The target is the toxin HicA from Chloroflexota.

Target sequence: MSAKLPVLKPREVISALGKAGFSIKRQTGSHAVLYKPDIPRPVTVPVHTGDIPLGTLRAIIRQTNLTIDEFISLL

Starting design, a 75-residue minibinder: SEAEEDLIQALEGAIDLYLEDPDPNDREQQRLIRLLRRLIRRIRRGEFPSDKAMERAFDALMDQVYQYANEAARQ

The predicted pose of the binder on its target:
């Protein structure tokens, strides 16, 4: 039994971050900038169509202060 | 403007990914840090003719940041 990051689309990532208290502050042509009140820096999520590459997803999660398991629990 | 500040904060967040584990010998990481800092300066100086032009530059650079993260994850 092992937790593994699944393949996710941008909407799924943004939805999980919303459950963690992030909200979209600004969307550019291809990225969403999300803020959470207690986090000094926003997190940037690409909103291209298609799946988010695993390395991109790990970098996004690192900026959130969530563990991998915590992030998965919000999916 | 609010758009300028939102993107500056997101770019500083991208720099923070590198500050936890800087590698002065990784030329691509160092190039990305320089590009991130330069884009922040350009935004602060009002060097973009429109918010749309600024957002396009932001999108292109963030794509490079995440491409680097993806390449690093394959190692």
């Amino acid at each position: 039994m092992s937790a593994k990051l699944p393949v996710l689309k941008p909407r799924e990532v943004i939805s999980a971050l919303g459950k963690a208290g992030f909200s979209i502050k600004r969307q550019t042509g291809s990225h969403a900038v999300l803020y959470k009140p207690d986090i000094p820096r926003p997190v940037t999520v690409p909103v291209h169509t298609g799946d988010i590459p695993l390395g991109t997803l790990r970098a996004i999660i690192r900026q959130t202060n969530l563990t991998i398991d915590e992030f998965i629990s919000l999916l | 403007s609010e758009a300028e500040e939102d993107l500056i904060q997101a770019l500083e967040g991208a720099i923070d990914l590198y500050l936890e584990d800087p590698d002065p010998n990784d030329r691509e990481q160092q190039r990305l840090i320089r590009l991130l800092r330069r884009l922040i300066r350009r935004i602060r100086r009002g060097e973009f003719p429109s918010d749309k032009a600024m957002e396009r530059a932001f999108d292109a650079l963030m794509d490079q940041v995440y491409q680097y993260a993806n390449e690093a994850a394959r190692q």

All structures and binding outcomes here are computed predictions rather than measurements.

Step 1. Each step mutates the template, the best binder so far. Going by the prediction, would you keep the D63L variant or drop it?

Result: Either way; predicted binding hardly shifts, so the template stands. D63, in the binder's third helix, hydrogen-bonds to target H31, whereas leucine only grazes that residue. The bond appears dispensable.

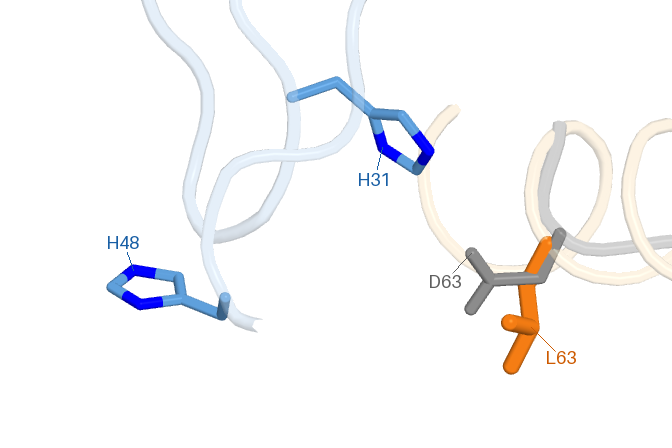
D63L beside target H31 and H48, with the old side chain in gray, the new one in orange and target residues in blue. The close-ups each come from a single predicted structure, whose polar contacts are dashed; only those that persist from model to model count as bonds in the text.

Step 2. Does G13D confer improved predicted recognition of the target?

Result: No, predicted recognition worsens, and G13 stays. This first-helix glycine lightly brushes target R41 and Q63. Aspartate rests against target P42, but binder Q9, E12 and D16 each lose an interaction with R41. The added side chain probably disturbs their arrangement around the arginine, despite its complementary charge.

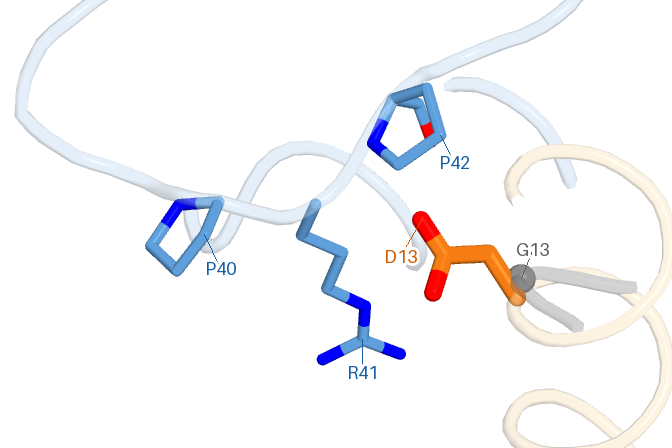
G13D with target P40, R41 and P42.

Step 3. Can you tell me how modelled binding shifts, if at all, with A3I?

Result: It shifts upward, and A3I joins the template. Both side chains lie against target R26 from the start of the first helix, but isoleucine offers more nonpolar surface to the arginine's long stem, a plausible source of the gain. Elsewhere, binder N70 settles against target T56, and binder L17 leaves target R62.

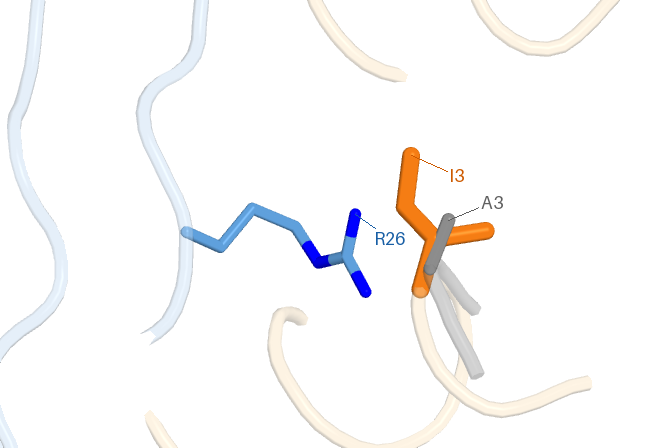
A3I next to target R26.

Step 4. Is D16E a predicted improvement over the template for binding the target?

Result: No, it is on par and is not adopted. D16, in the first helix, forms a salt bridge with target R41. The longer glutamate preserves it and also leans against the arginine, so either acid seems to serve.

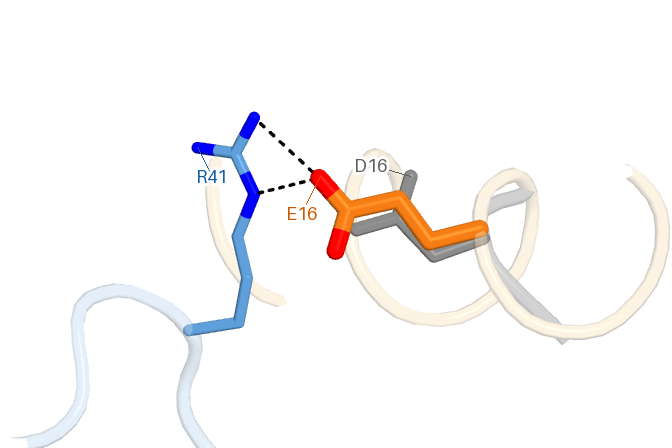
D16E next to target R41.

Step 5. With respect to the target, is Y66N predicted to improve on the template?

Result: No, the two are roughly equal, and Y66 stays. This third-helix tyrosine nestles among target P46, T56, A59 and I60 and hydrogen-bonds to the target's Q63 and T44 backbone. Asparagine retains only contact with T56. The contacts do not explain why giving up so much costs so little.

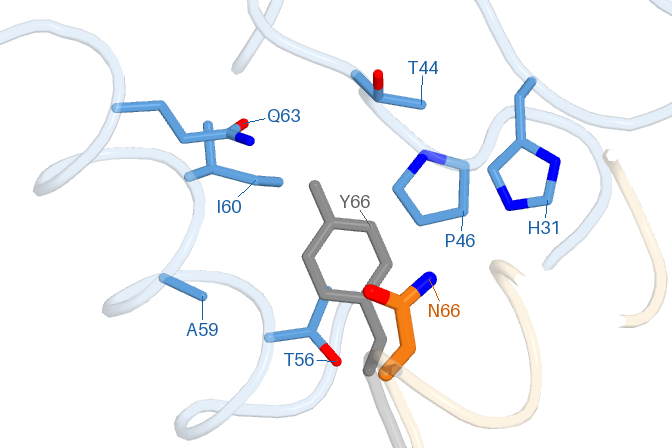
Y66N among target H31, T44, P46, T56, A59, I60 and Q63.

Step 6. On the computed evidence, would you keep D59Q or drop it?

Result: Drop it; predicted binding suffers badly. From the third helix, D59 hydrogen-bonds to target T28, S30 and H31 and to the backbone of G29 and S30. Glutamine keeps the T28 and backbone bonds but loses those to the S30 and H31 side chains. Being longer and neutral, it probably fits this target loop less well than a compact carboxylate.

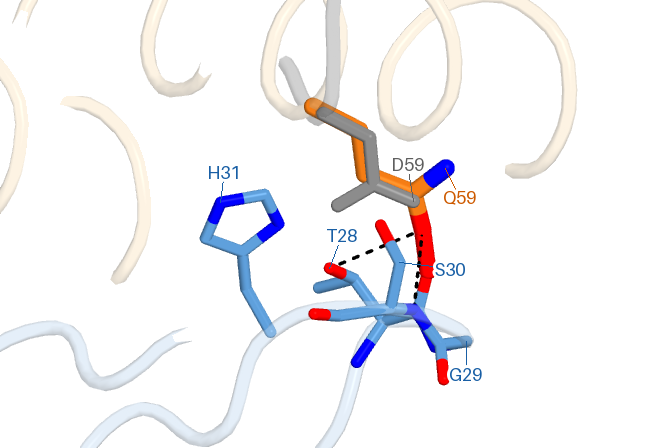
D59Q at target T28, G29, S30 and H31.

Step 7. Does D59T confer better recognition of the target in the model?

Result: No, predicted recognition is far worse, and D59 stays. Threonine replaces the aspartate's network with a hydrogen bond to the target's T28 backbone and contact with H31. Binder F58 and M62 also lose packing, which a new bond from binder D63 to target H48 does not make up for. A small polar side chain is apparently not enough here.

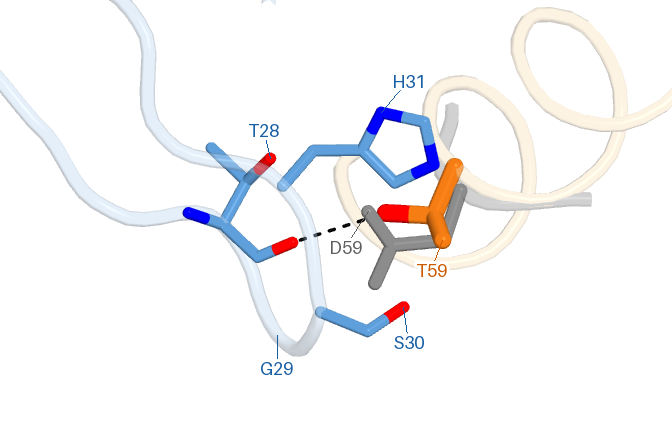
D59T at target T28, G29, S30 and H31.

Step 8. How is binding expected to shift, if at all, with Q9R?

Result: It hardly shifts, so the template is unchanged. Q9, in the first helix, hydrogen-bonds to target R41 and touches P42. Arginine gives up the bond and lies against target Y35 and P42. The new packing may offset the loss, or the bond may simply matter little.

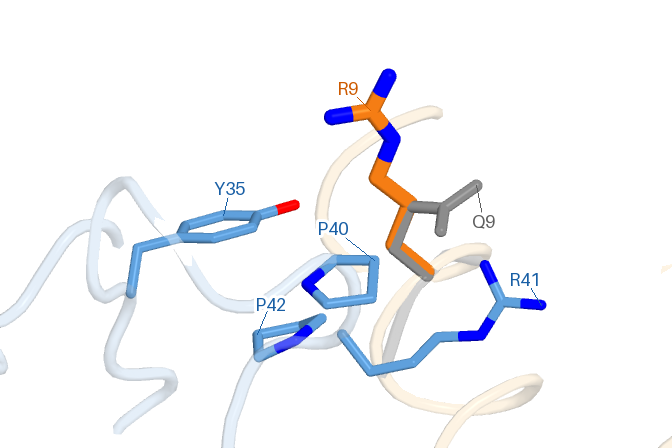
Q9R with target Y35, P40, R41 and P42.

Step 9. Is Y66F an improvement over the template in computed binding?

Result: No, it is on par, and tyrosine is retained. Without the hydroxyl, the hydrogen bonds to the target's Q63 and T44 backbone disappear, while the ring remains among P46, T56, A59 and I60 and also meets H31 and T44. Together with Y66N, this suggests those bonds are optional.

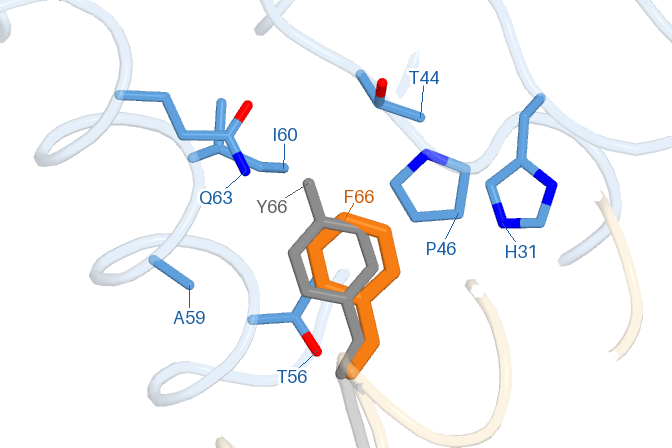
Y66F among target H31, T44, P46, T56, A59, I60 and Q63.

Step 10. Would you say E12Q is predicted to bind the target better than the template does?

Result: No, about equally, and E12 remains. In the template this first-helix glutamate rests against target R41 without a salt bridge. Glutamine is similar in shape and does the same, so the charge appears to add little.

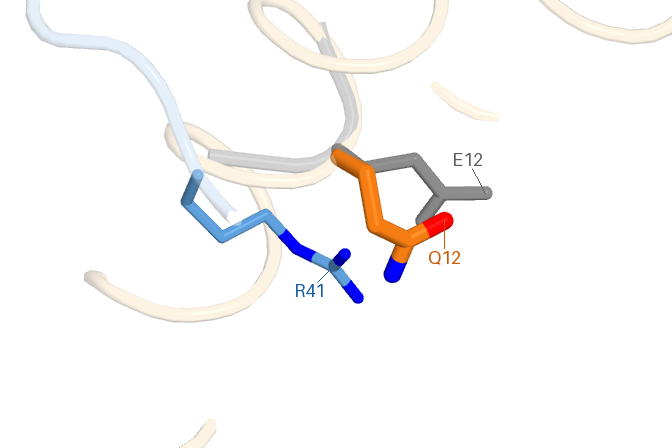
E12Q next to target R41.

Step 11. Judging by predicted binding, would you keep E55K+F58Y or drop it?

Result: Drop it; predicted binding suffers. Both positions are in the third helix. Lysine touches target T28 as glutamate did. F58 lies against target T28, H31, V33 and T44, whereas tyrosine gains a hydrogen bond to T44 but loses H31 and V33. The hydroxyl may displace the ring, or lysine may be unwelcome on this basic target surface; the pair cannot separate these explanations.

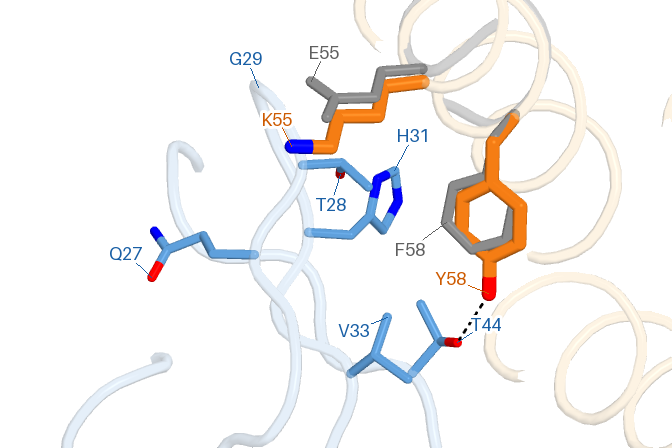
E55K+F58Y with target Q27, T28, G29, H31, V33 and T44.

Step 12. Does E55G improve modelled recognition of the target?

Result: No; predicted recognition is essentially unaffected, and E55 stays. Glycine all but loses the contact with target T28, suggesting that the glutamate contributes little. Its removal is therefore unlikely to explain the previous step, though adding a positive charge still could.

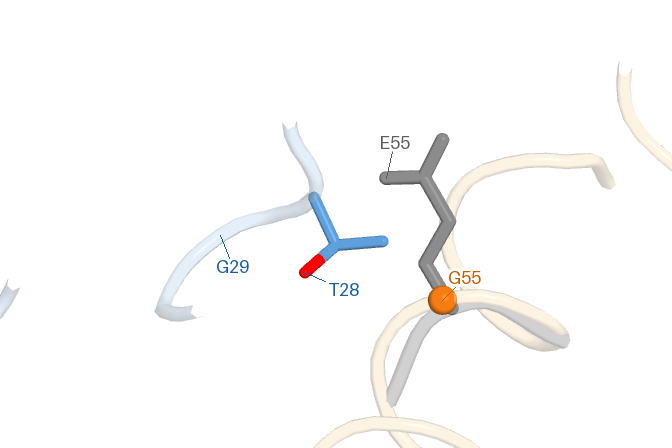
E55G beside target T28 and G29.

Step 13. Can you tell me which way, if any, predicted binding shifts with I3Q+A69G?

Result: It shifts downward, and neither mutation is kept. Glutamine still lies against target R26 but is more polar than isoleucine. In the third helix, A69 skims target G55 and A59, while glycine makes no lasting contact, and neighbouring binder N70 loses its packing against target T56. Poorer nonpolar contact, glycine's tendency to loosen helices, or both could be responsible.

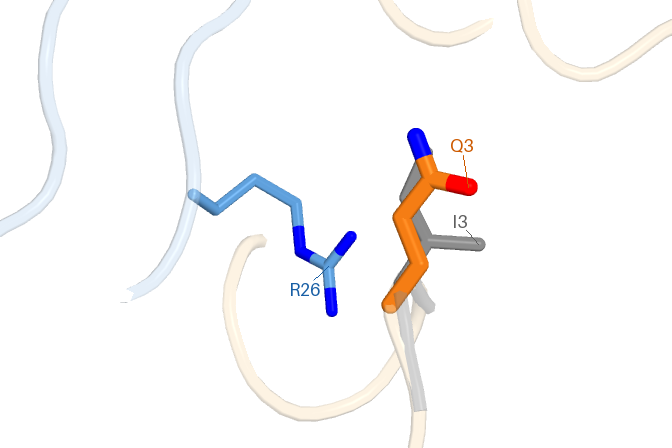
I3Q next to target R26.

Step 14. Is A69F+N70D expected to be an improvement over the template for binding the target?

Result: Yes, a predicted improvement, and both mutations enter the template. Phenylalanine packs against target A59, which alanine scarcely reached. Aspartate keeps the asparagine's contact with target P53 and its hydrogen bonds to the T56 side chain and backbone, but gives up G55 and the packing on T56. The ring adds nonpolar contact, and a negative charge may suit the start of this target helix, where backbone NH groups are exposed. Neither mutation is tested alone, so the credit belongs to the pair.

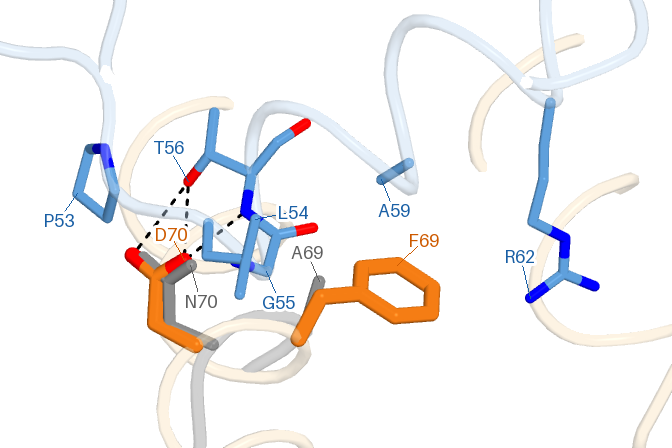
A69F+N70D with target P53, L54, G55, T56, A59 and R62.

Step 15. With respect to the target, is I3Q+A10Q predicted to improve on the template?

Result: No, it is a large step backward and is discarded. Glutamine at position 3 again touches target R26. A10, also in the first helix, only just reaches target P42 and T44; glutamine presses against both and hydrogen-bonds to target T44 and Q63, while binder M62 loses T44. Crowding may outweigh the new bonds, but I3Q occurs in another weaker variant too, so A10Q cannot take the blame alone.

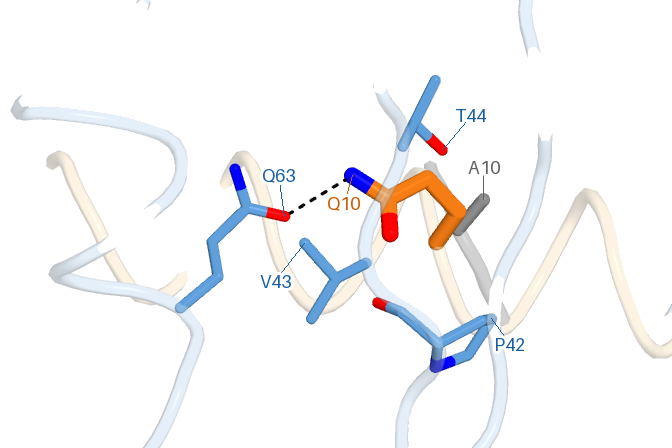
A10Q with target P42, V43, T44 and Q63.

Step 16. Given the modelled outcome, would you keep D59M or drop it?

Result: Drop it; predicted binding falls sharply. Methionine lies along target T28, G29, S30 and H31 but forms none of the aspartate's hydrogen bonds, and binder M62 loses contact with H31. Taken with glutamine and threonine, this suggests the loop needs aspartate's combination of length, charge and hydrogen bonding.

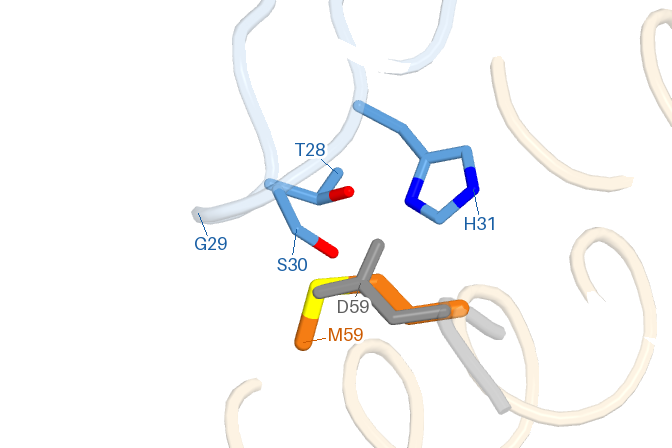
D59M at target T28, G29, S30 and H31.

Step 17. Does E5T+D63S confer improved predicted recognition of the target?

Result: No; predicted recognition is about the same, and the template stands. Position 5, in the first helix, only grazes target Y35 with either side chain. Serine at position 63 gives up the hydrogen bond to target H31, with as little apparent cost as leucine in step 1.

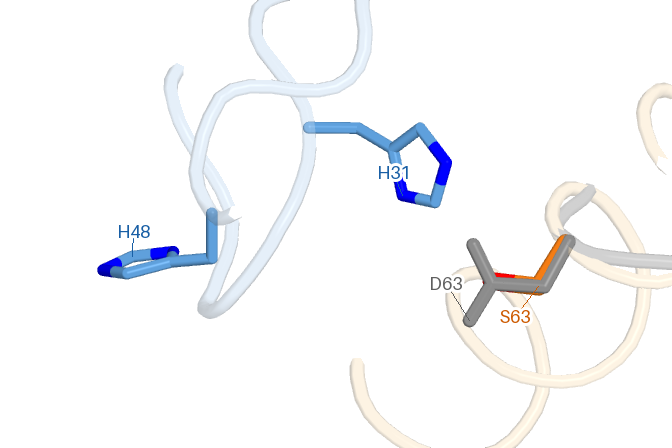
D63S beside target H31 and H48.

The best design carries A3I+A69F+N70D. It is predicted to bind far better than the starting design, and its interface is modelled with confidence.

Final sequence: SEIEEDLIQALEGAIDLYLEDPDPNDREQQRLIRLLRRLIRRIRRGEFPSDKAMERAFDALMDQVYQYFDEAARQ

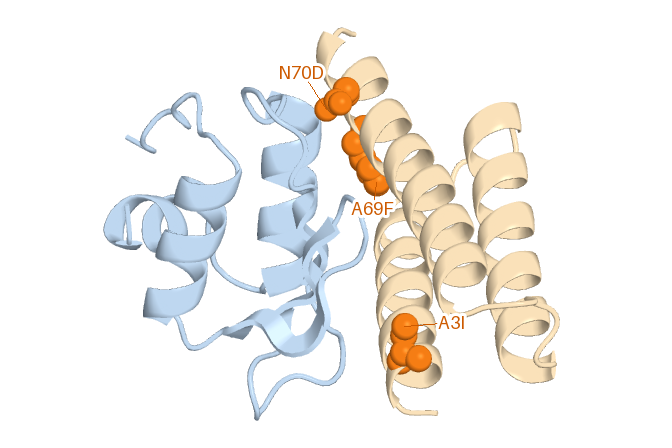
The final complex, with the target in pale blue, the binder in pale orange and the side chains that differ from the start as orange spheres.

Above all, the predictions favor aspartate at binder position 59, hydrogen-bonded into the target's T28 to H31 segment; glutamine, threonine and methionine each cost heavily. They also favor nonpolar isoleucine at position 3 against target R26, and the pairing of aromatic F69 against target A59 with acidic D70 bonded to target T56. Binder E2 and D6 form salt bridges with the target's K25 and R26 patch, and F58 and M62 pack near target T44, though none of these is tested alone. Either acid serves at position 16, opposite target R41, and binder positions 5, 9, 12, 63 and 66 tolerate the replacements tried, as position 55 tolerates glycine.

The predictions argue against replacing binder G13 with aspartate and, with less certainty about the cause, against E55K+F58Y and the combinations of I3Q with A69G or A10Q. They favor keeping positions 10 and 13 small, preserving the fit of D59, and adding nonpolar contact at the ends of the interface.